Side-chain swaps in a nanobody against a DUF5641 domain

The nanobody covered a largely nonpolar surface of the target, a DUF5641 domain-containing protein from Endopterygota. This surface ran from a short helix, across the exposed faces of several strands, to the loop at the end of the chain. All structures and outcomes described here were predicted rather than measured, so experiments might show different effects.

Target sequence: MIQRTKWKLNQQQLKDGALVLIKEENTPPLCWKLGRIIKLHPGPDKISRVATVQTSTGECKRSFSRLCPLPVETFQ

Starting nanobody sequence: EVQLVESGGGLVQAGESLRLSCAASGSLDYLINMGWYRQPPGKQREGVAAIGIFGRLLYAESVKGRFAISKANAKNTVYLQMNSLRPEDTAVYYCKVDLLYGHYWGQGTQVTVSS

The predicted pose of the binder on its target:
């Protein structure tokens, strides 16, 4: 699996409204916090790599490398 | 483990309103959403309304404008206000809670709407 393919899959899952875990250094993944993408920030090449994320304590800006996408909220 | 207690079902006439409630207790770590599903007689269970942990609302097309979901965070309780009820809304209504690592169903409450 090439690195470019993984980036495109993450990009498709990291869109406005997506539910995410926010990665934190030196913490286990079970301690990472939930957030929801509320804004994408396109770069000069029109590709978004940074998002504004809503959390229980407020909004924060995070690079896509700090975000782990979760399943989309839909009726199952 | 999570326990769900539903209430508010019953028999009403078409055009009337009902309010369902679902109180969740137990371990609610990583709560993703709470919501309502229904199973009409002889049909498969279908989604009705859900509210996400950050307030995002989801409604089935057939209930938009008539039903409203809300949540009392301090009580971990979700409500479904059902207005302008129709006979086709007759079903067993189930509360569902989705956590990151699992989901839980209530036992259901009967809603019957007569013409």
């Amino acid at each position: 699996m090439i690195q470019r393919t993984k980036w495109k899959l993450n990009q498709q899952q990291l869109k406005d409204g997506a539910l995410v875990l926010i990665k934190e250094e030196n913490t286990p993944p079970l301690c990472w916090k939930l957030g929801r993408i509320i804004k994408l920030h396109p770069g000069p090449d029109k590709i978004s790599r940074v998002a504004t994320v809503q959390t229980s304590t407020g909004e924060c800006k995070r690079s896509f490398s700090r975000l782990c996408p979760l399943p989309v909220e839909t009726f199952q | 483990e999570v326990q769900l207690v539903e209430s508010g079902g019953g028999l009403v006439q078409a055009g009337e309103s009902l309010r369902l409630s679902c109180a969740a207790s137990g371990s609610l770590d990583y709560l993703i959403n709470m919501g309502w599903y229904r199973q009409p007689p002889g049909k498969q269970r279908e989604g009705v309304a859900a509210i996400g942990i950050f307030g995002r609302l989801l409604y089935a097309e057939s209930v938009k404008g008539r039903f409203a979901i809300s949540k009392a965070n301090a009580k971990n309780t979700v409500y479904l206000q059902m207005n302008s009820l129709r006979p086709e809304d007759t079903a067993v209504y189930y509360c569902k809670v989705d956590l990151l690592y699992g989901h839980y169903w209530g036992q259901g409450t009967q809603v019957t709407v007569s013409s």

Residues were numbered sequentially along each chain, without an antibody numbering scheme. In the first binding loop (CDR1) of the starting binder, Y30 hydrogen-bonded to the backbone of target L30 and W32, while I32 lay against target L19 and L34. In CDR2, F54 spread across the strands, R56 sat near target R36, and L58 met target T74 and F75. In CDR3, L100 and Y101 touched target L70 and L30, respectively. Binder K96 and framework Y37 hydrogen-bonded to target Q76. Each mutant was made from, and compared with, the best design so far, called the baseline.

The I32W swap in CDR1 was predicted to destabilize the complex. Isoleucine had made a compact nonpolar contact with target L19 and L34, whereas the tryptophan mutant could not be placed reliably. The larger ring may have been hard to accommodate with the rest of the binder unchanged, and the baseline was kept.

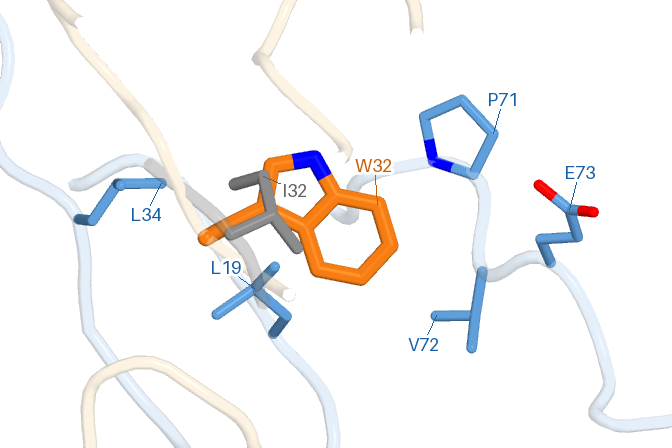
The I32W swap, with the old side chain in gray, the new one in orange, and target L19, L34, P71, V72 and E73 in blue. Throughout, dashed lines are the polar contacts of just the one model drawn; some don't hold up in repeat predictions, and the text doesn't count them.

In CDR3, Y101L was also predicted to destabilize the complex and was dropped. Tyrosine had rested on L30 in the target helix. Leucine could in principle make a similar nonpolar contact, but no dependable binding geometry emerged, and the contacts did not explain the loss.

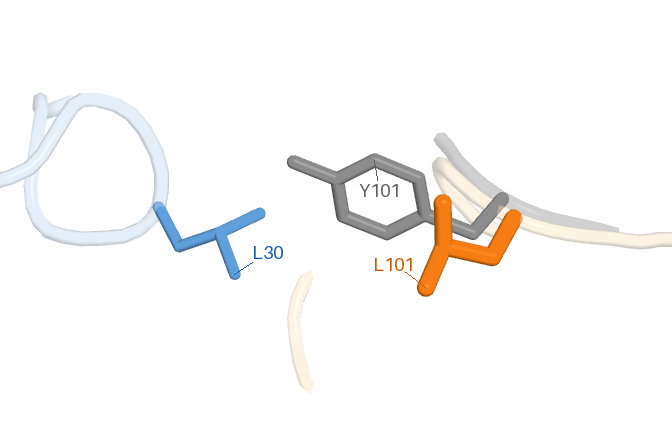
Y101L laid onto the earlier design's pose, beside target L30.

The CDR2 mutant F54N gave a less stable predicted complex. Phenylalanine had covered target L19, L34, G35, R36, Q54 and T55, while the asparagine mutant had no well-defined position. A small polar amide was probably a poor substitute for a broad ring on this strand surface, and binder F54 stayed.

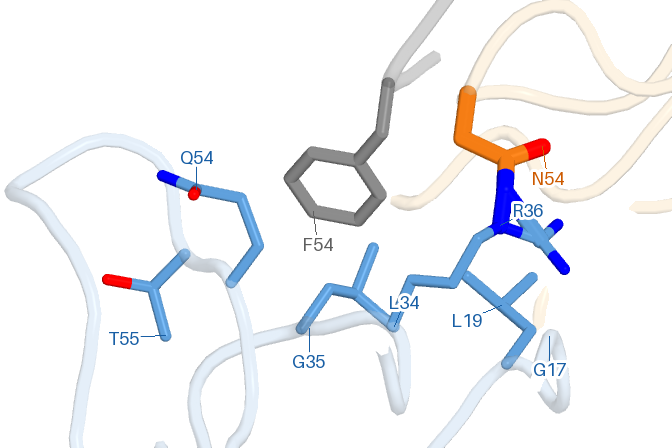
F54N with target L19, L34, G35, R36, Q54 and T55.

With Y30V in CDR1, the prediction was again destabilization. Tyrosine had leaned on target L34 and hydrogen-bonded to the backbone of target L30 and W32. A valine side chain cannot form such bonds, which may explain the result, although the mutant's own contacts were uncertain. The swap was discarded.

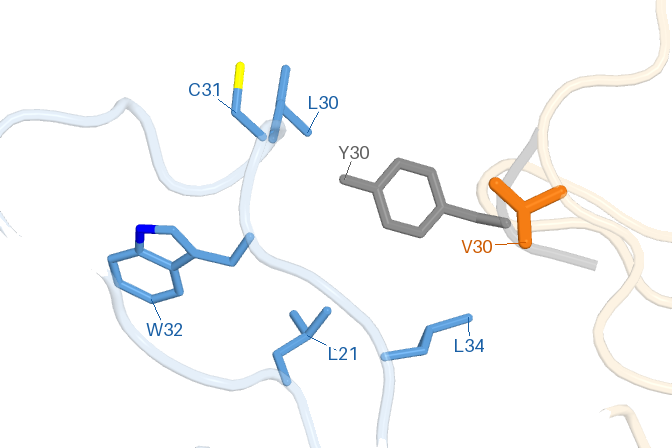
Y30V laid onto the earlier design's pose, with target L21, L30, C31, W32 and L34.

Introducing G55D into CDR2 was predicted to destabilize the complex, so glycine was retained. It had made no lasting target contact, and the mutant's placement was unclear, so contacts offered no explanation. Glycine permits unusual backbone angles, which the loop may have needed next to binder F54.

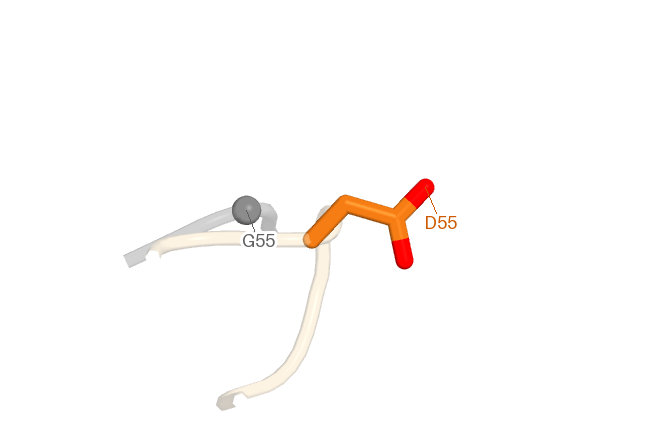
G55D, with no target residue close enough to be drawn.

A mutant combining Y30S, G52N, I53Y and D98E across the three loops lowered the predicted stability and was set aside. It yielded no trustworthy arrangement on the target. Binder G52 and I53 had only grazed target E73, as binder D98 had target Q76. Serine may have been too short to reach the backbone that binder Y30 had bonded to, but no swap could be blamed individually.

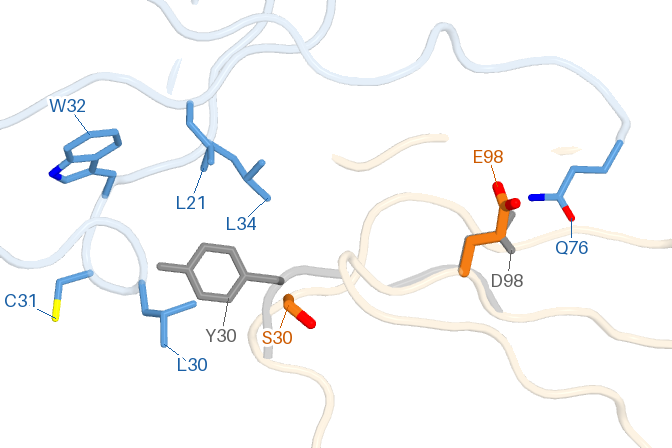
Y30S and D98E laid onto the earlier design's pose, with target L30, W32, L34 and Q76.

Together, Y30H and I32W in CDR1 and G52D and L58Q in CDR2 were predicted to stabilize the complex, and this mutant became the baseline. The nanobody shifted on the target. Binder H30 kept the hydrogen bond to the backbone of target L30, though not to target W32. The new tryptophan retained target L19 and L34 and extended to L70 and P71. Binder D52 met target L19, and binder Q58 lost target T74 but hydrogen-bonded to the backbone of F75.

Elsewhere, binder Y37 gained a hydrogen bond to target E73, binder A50 reached target F75, and binder L100 moved from target L70 to L30. Since I32W alone had been unfavorable, the accompanying swaps or the shift may have made room for the ring. The gain belonged to the set as a whole.

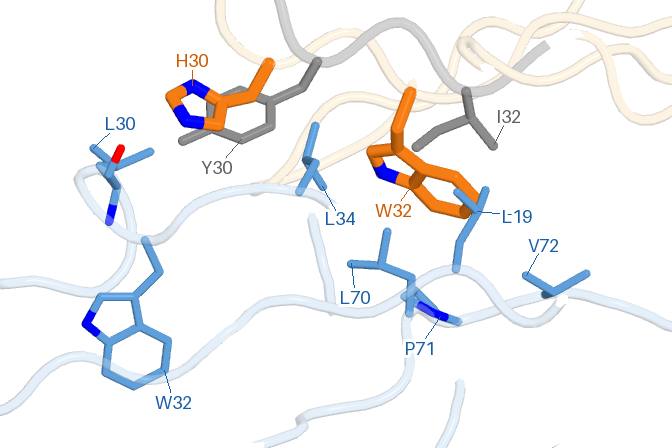
I32W and Y30H with target L19, L30, W32, L34, L70 and P71.

The set W32L, F54A, L100V and H103W was predicted to destabilize the complex strongly and was rejected. Binder W32 and F54 had covered target L19 and L34, and binder L100 had lain on target L21 and L30, while binder H103 had no regular partner. The mutant could not be positioned with confidence. Shrinking three nonpolar side chains at once plausibly left much of the patch uncovered.

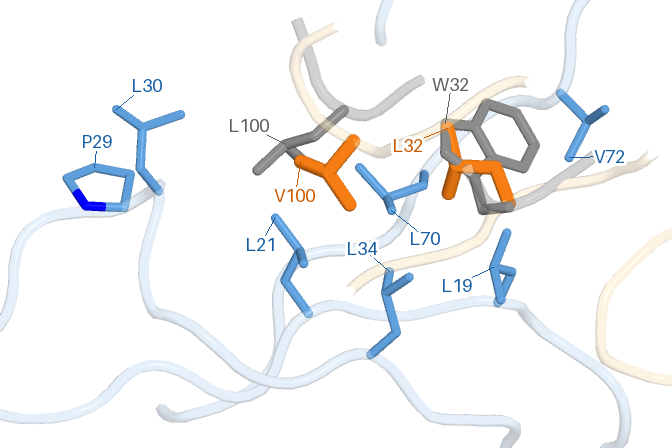
W32L and L100V with target L19, L21, P29, L30, L34 and L70.

The single CDR2 swap R56D was predicted to stabilize the complex by a large margin and was carried forward. In the baseline, arginine had touched target G17 and hydrogen-bonded to its backbone. Aspartate instead lay against target R36 and formed a salt bridge with it, while binder Q58 gained contact with target T74. Replacing a like charge with an opposite one near target R36 was the likeliest source of the gain.

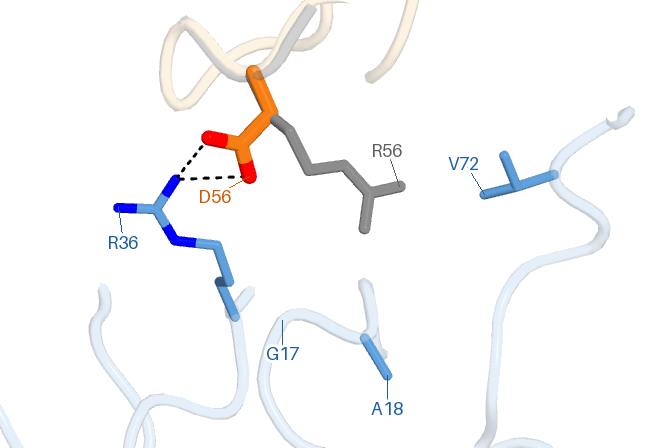
R56D with target G17, A18, R36 and V72.

On its own, I53Y in CDR2 was predicted to stabilize the complex and joined the baseline. Both isoleucine and tyrosine rested on target L34, so no new partner accounted for the improvement. The ring may simply have covered that leucine better. The same swap had appeared in an unfavorable mutant of the starting design, showing that a combination can be a poor guide to its parts.

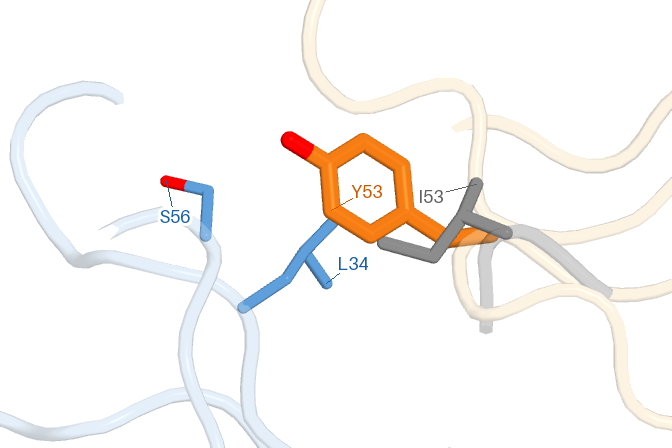
I53Y with target L34 and S56.

For L31I in CDR1 with Y53F, Q58M and Y59H in CDR2, a large destabilization was predicted, and the baseline stood. Binder positions 31 and 59 remained marginal contacts, and binder F53 still lay on target L34. Methionine touched target F75 but lost T74, along with glutamine's hydrogen bonds to the backbone of target E73 and F75. Binder D56 also fitted less closely against target R36, although binder D52 gained contact with target L19. The missing hydrogen bonds were a plausible cause, but Q58M was not tested alone.

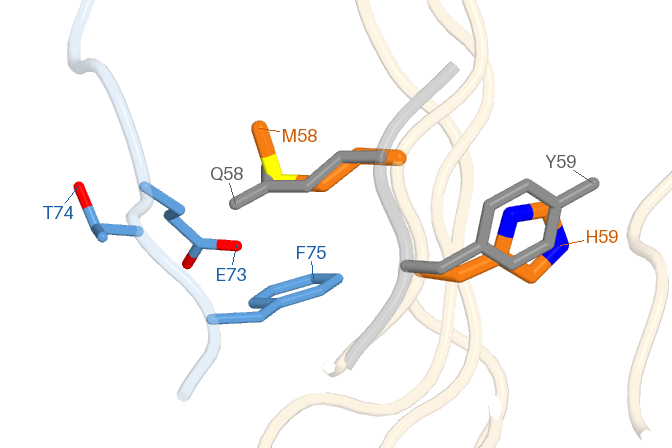
Q58M and Y59H with target E73, T74 and F75.

Combining L31F, Y53F, F54Y and Y59F sharply reduced the predicted stability of the complex, and none was kept. Binder L31 and Y59 had been peripheral, whereas Y53 and F54 had lain on the target strands around L34. The mutant's binding mode was unresolved. Adding a hydroxyl at position 54 or removing one at 53 might have been costly, but the effects could not be separated.

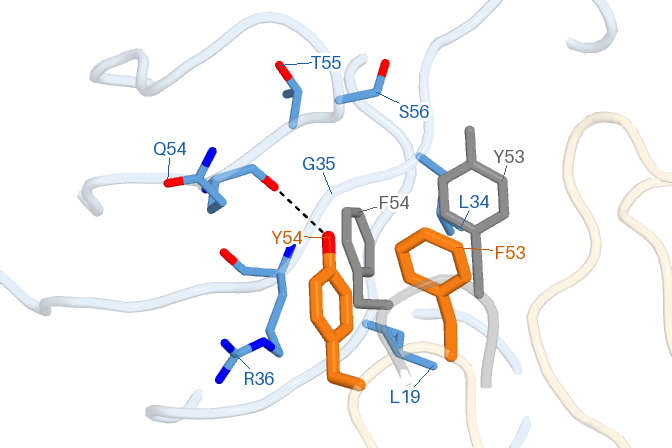
F54Y and Y53F with target L19, L34, G35, R36, Q54, T55 and S56.

F54W in CDR2 was predicted to destabilize the complex severely. Tryptophan still reached target L19, G35, R36, Q54 and T55, but lost L34. Binder D52 gained contact with target L19, while binder D56 lost its close fit against target R36. The larger ring apparently sat differently and disturbed its neighbors, suggesting that this site selected for shape as well as aromatic character. Phenylalanine was retained.

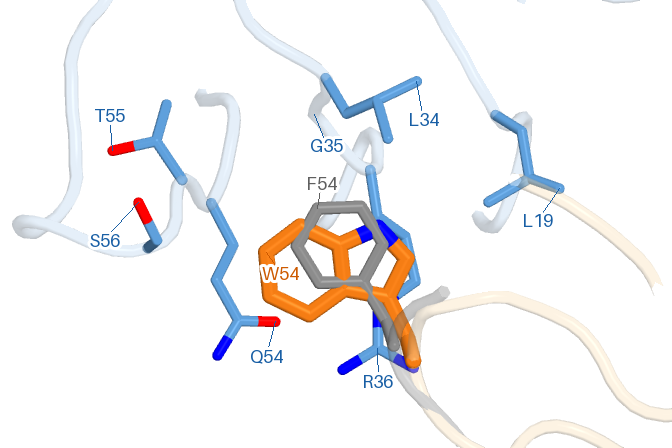
F54W with target L19, L34, G35, R36, Q54 and T55.

The mutant carrying W32Y, D52P, Y53V and F54L was far less stable than the baseline in the predicted complex and was abandoned. Binder W32 had stretched from target L19 and L34 to L70, P71 and V72, binder Y53 and F54 had also covered L34, and binder D52 had only brushed L19. No credible placement was found for the mutant. Smaller side chains may have thinned the aromatic cover, and proline may have strained CDR2.

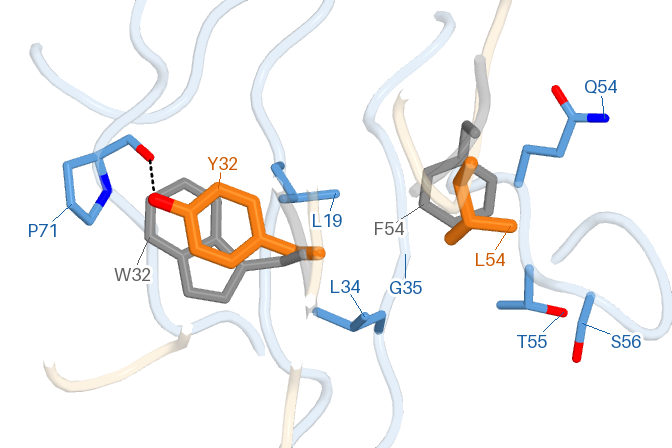
F54L and W32Y with target L19, L34, G35, Q54, T55 and P71.

In CDR3, L100I left the predicted stability essentially unchanged. Isoleucine touched target L21, P29 and L30 just as leucine had, suggesting that this patch tolerated different branching in a nonpolar side chain of equal size. The baseline kept leucine.

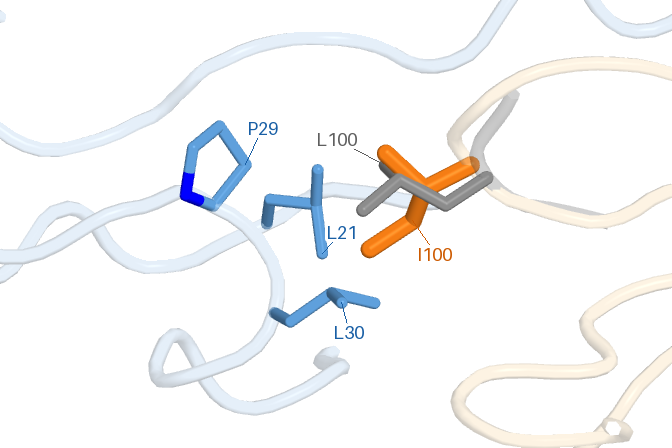
L100I with target L21, P29 and L30.

Swapping in D29N, D52L, Y53L and L100F was predicted to destabilize the complex greatly, and the set was not adopted. Binder D29 and L100 had both met target L30, binder Y53 had covered target L34, and binder D52 had made little contact. The new contacts could not be assigned reliably. Crowding by phenylalanine at the helix and loss of the ring at position 53 were both possible causes.

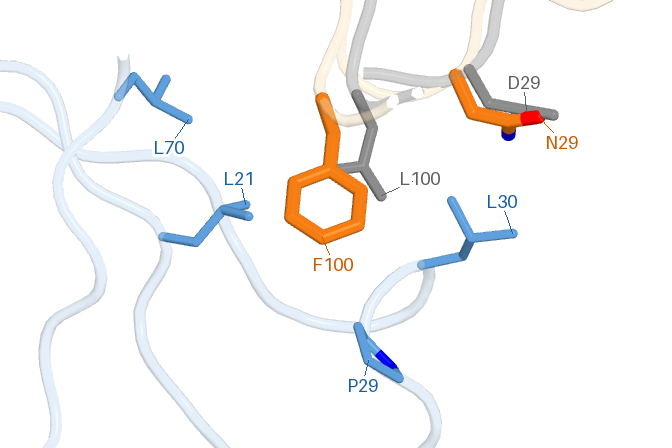
L100F and D29N with target L21, P29, L30 and L70.

Y101G in CDR3 was predicted neither to stabilize nor to destabilize the complex appreciably, and tyrosine stayed. Glycine gave up the contact with target L30, so that contact appeared dispensable in this baseline. The earlier penalty for Y101L may have reflected leucine itself or the different interface of the starting design.

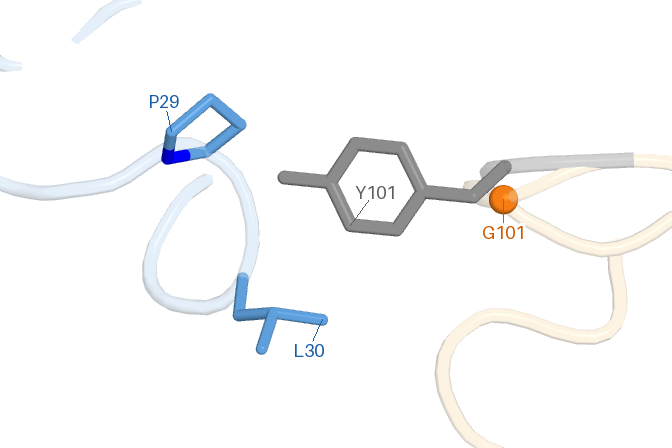
Y101G with target P29 and L30.

At the start of CDR2, A50V was predicted to cause a large destabilization, and alanine was kept. Both side chains touched target F75, so the contacts alone did not explain the result. One inference was that the space beside this ring admitted a methyl group but was too tight for branched valine.

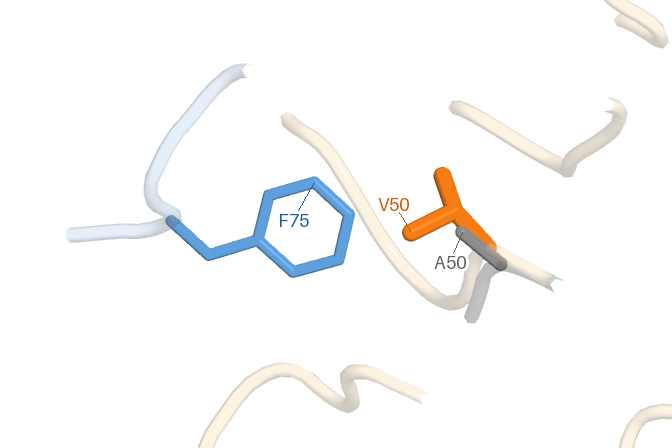
A50V with target F75.

The best design overall was the baseline reached with I53Y, which carried Y30H, I32W, G52D, I53Y, R56D and L58Q. Its complex was predicted to be far more stable than the starting one, with moderate confidence in the modelled interface.

Final nanobody sequence: EVQLVESGGGLVQAGESLRLSCAASGSLDHLWNMGWYRQPPGKQREGVAAIDYFGDLQYAESVKGRFAISKANAKNTVYLQMNSLRPEDTAVYYCKVDLLYGHYWGQGTQVTVSS

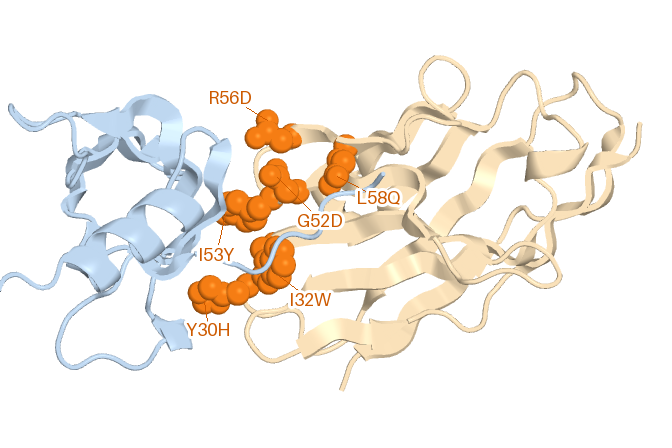
The whole final complex, with the target in pale blue, the binder in pale orange and the side chains that differ from the start as orange spheres.

The predictions favored a binder that covered the region around target L19 and L34 with aromatic side chains: tryptophan at position 32, tyrosine at 53 and, specifically, phenylalanine at 54. Beside this core, they strongly favored aspartate at 56, opposite target R36. Histidine at 30 and glutamine at 58 supplied hydrogen bonds to the target backbone on either side, although their benefit was seen only as a set with binder W32 and D52. Leucine or isoleucine at 100 suited the target helix, and a small alanine at 50 suited target F75. Binder Y37, E61 and K96 made polar contacts with the target's terminal loop but were never varied.

The predictions argued against a small polar or oversized side chain at binder position 54, a positive charge at 56, extra bulk at 50 and aspartate in place of G55. They also disfavored mutants that gave up backbone hydrogen bonding from position 30 or 58, or that shrank several of the central nonpolar side chains at once.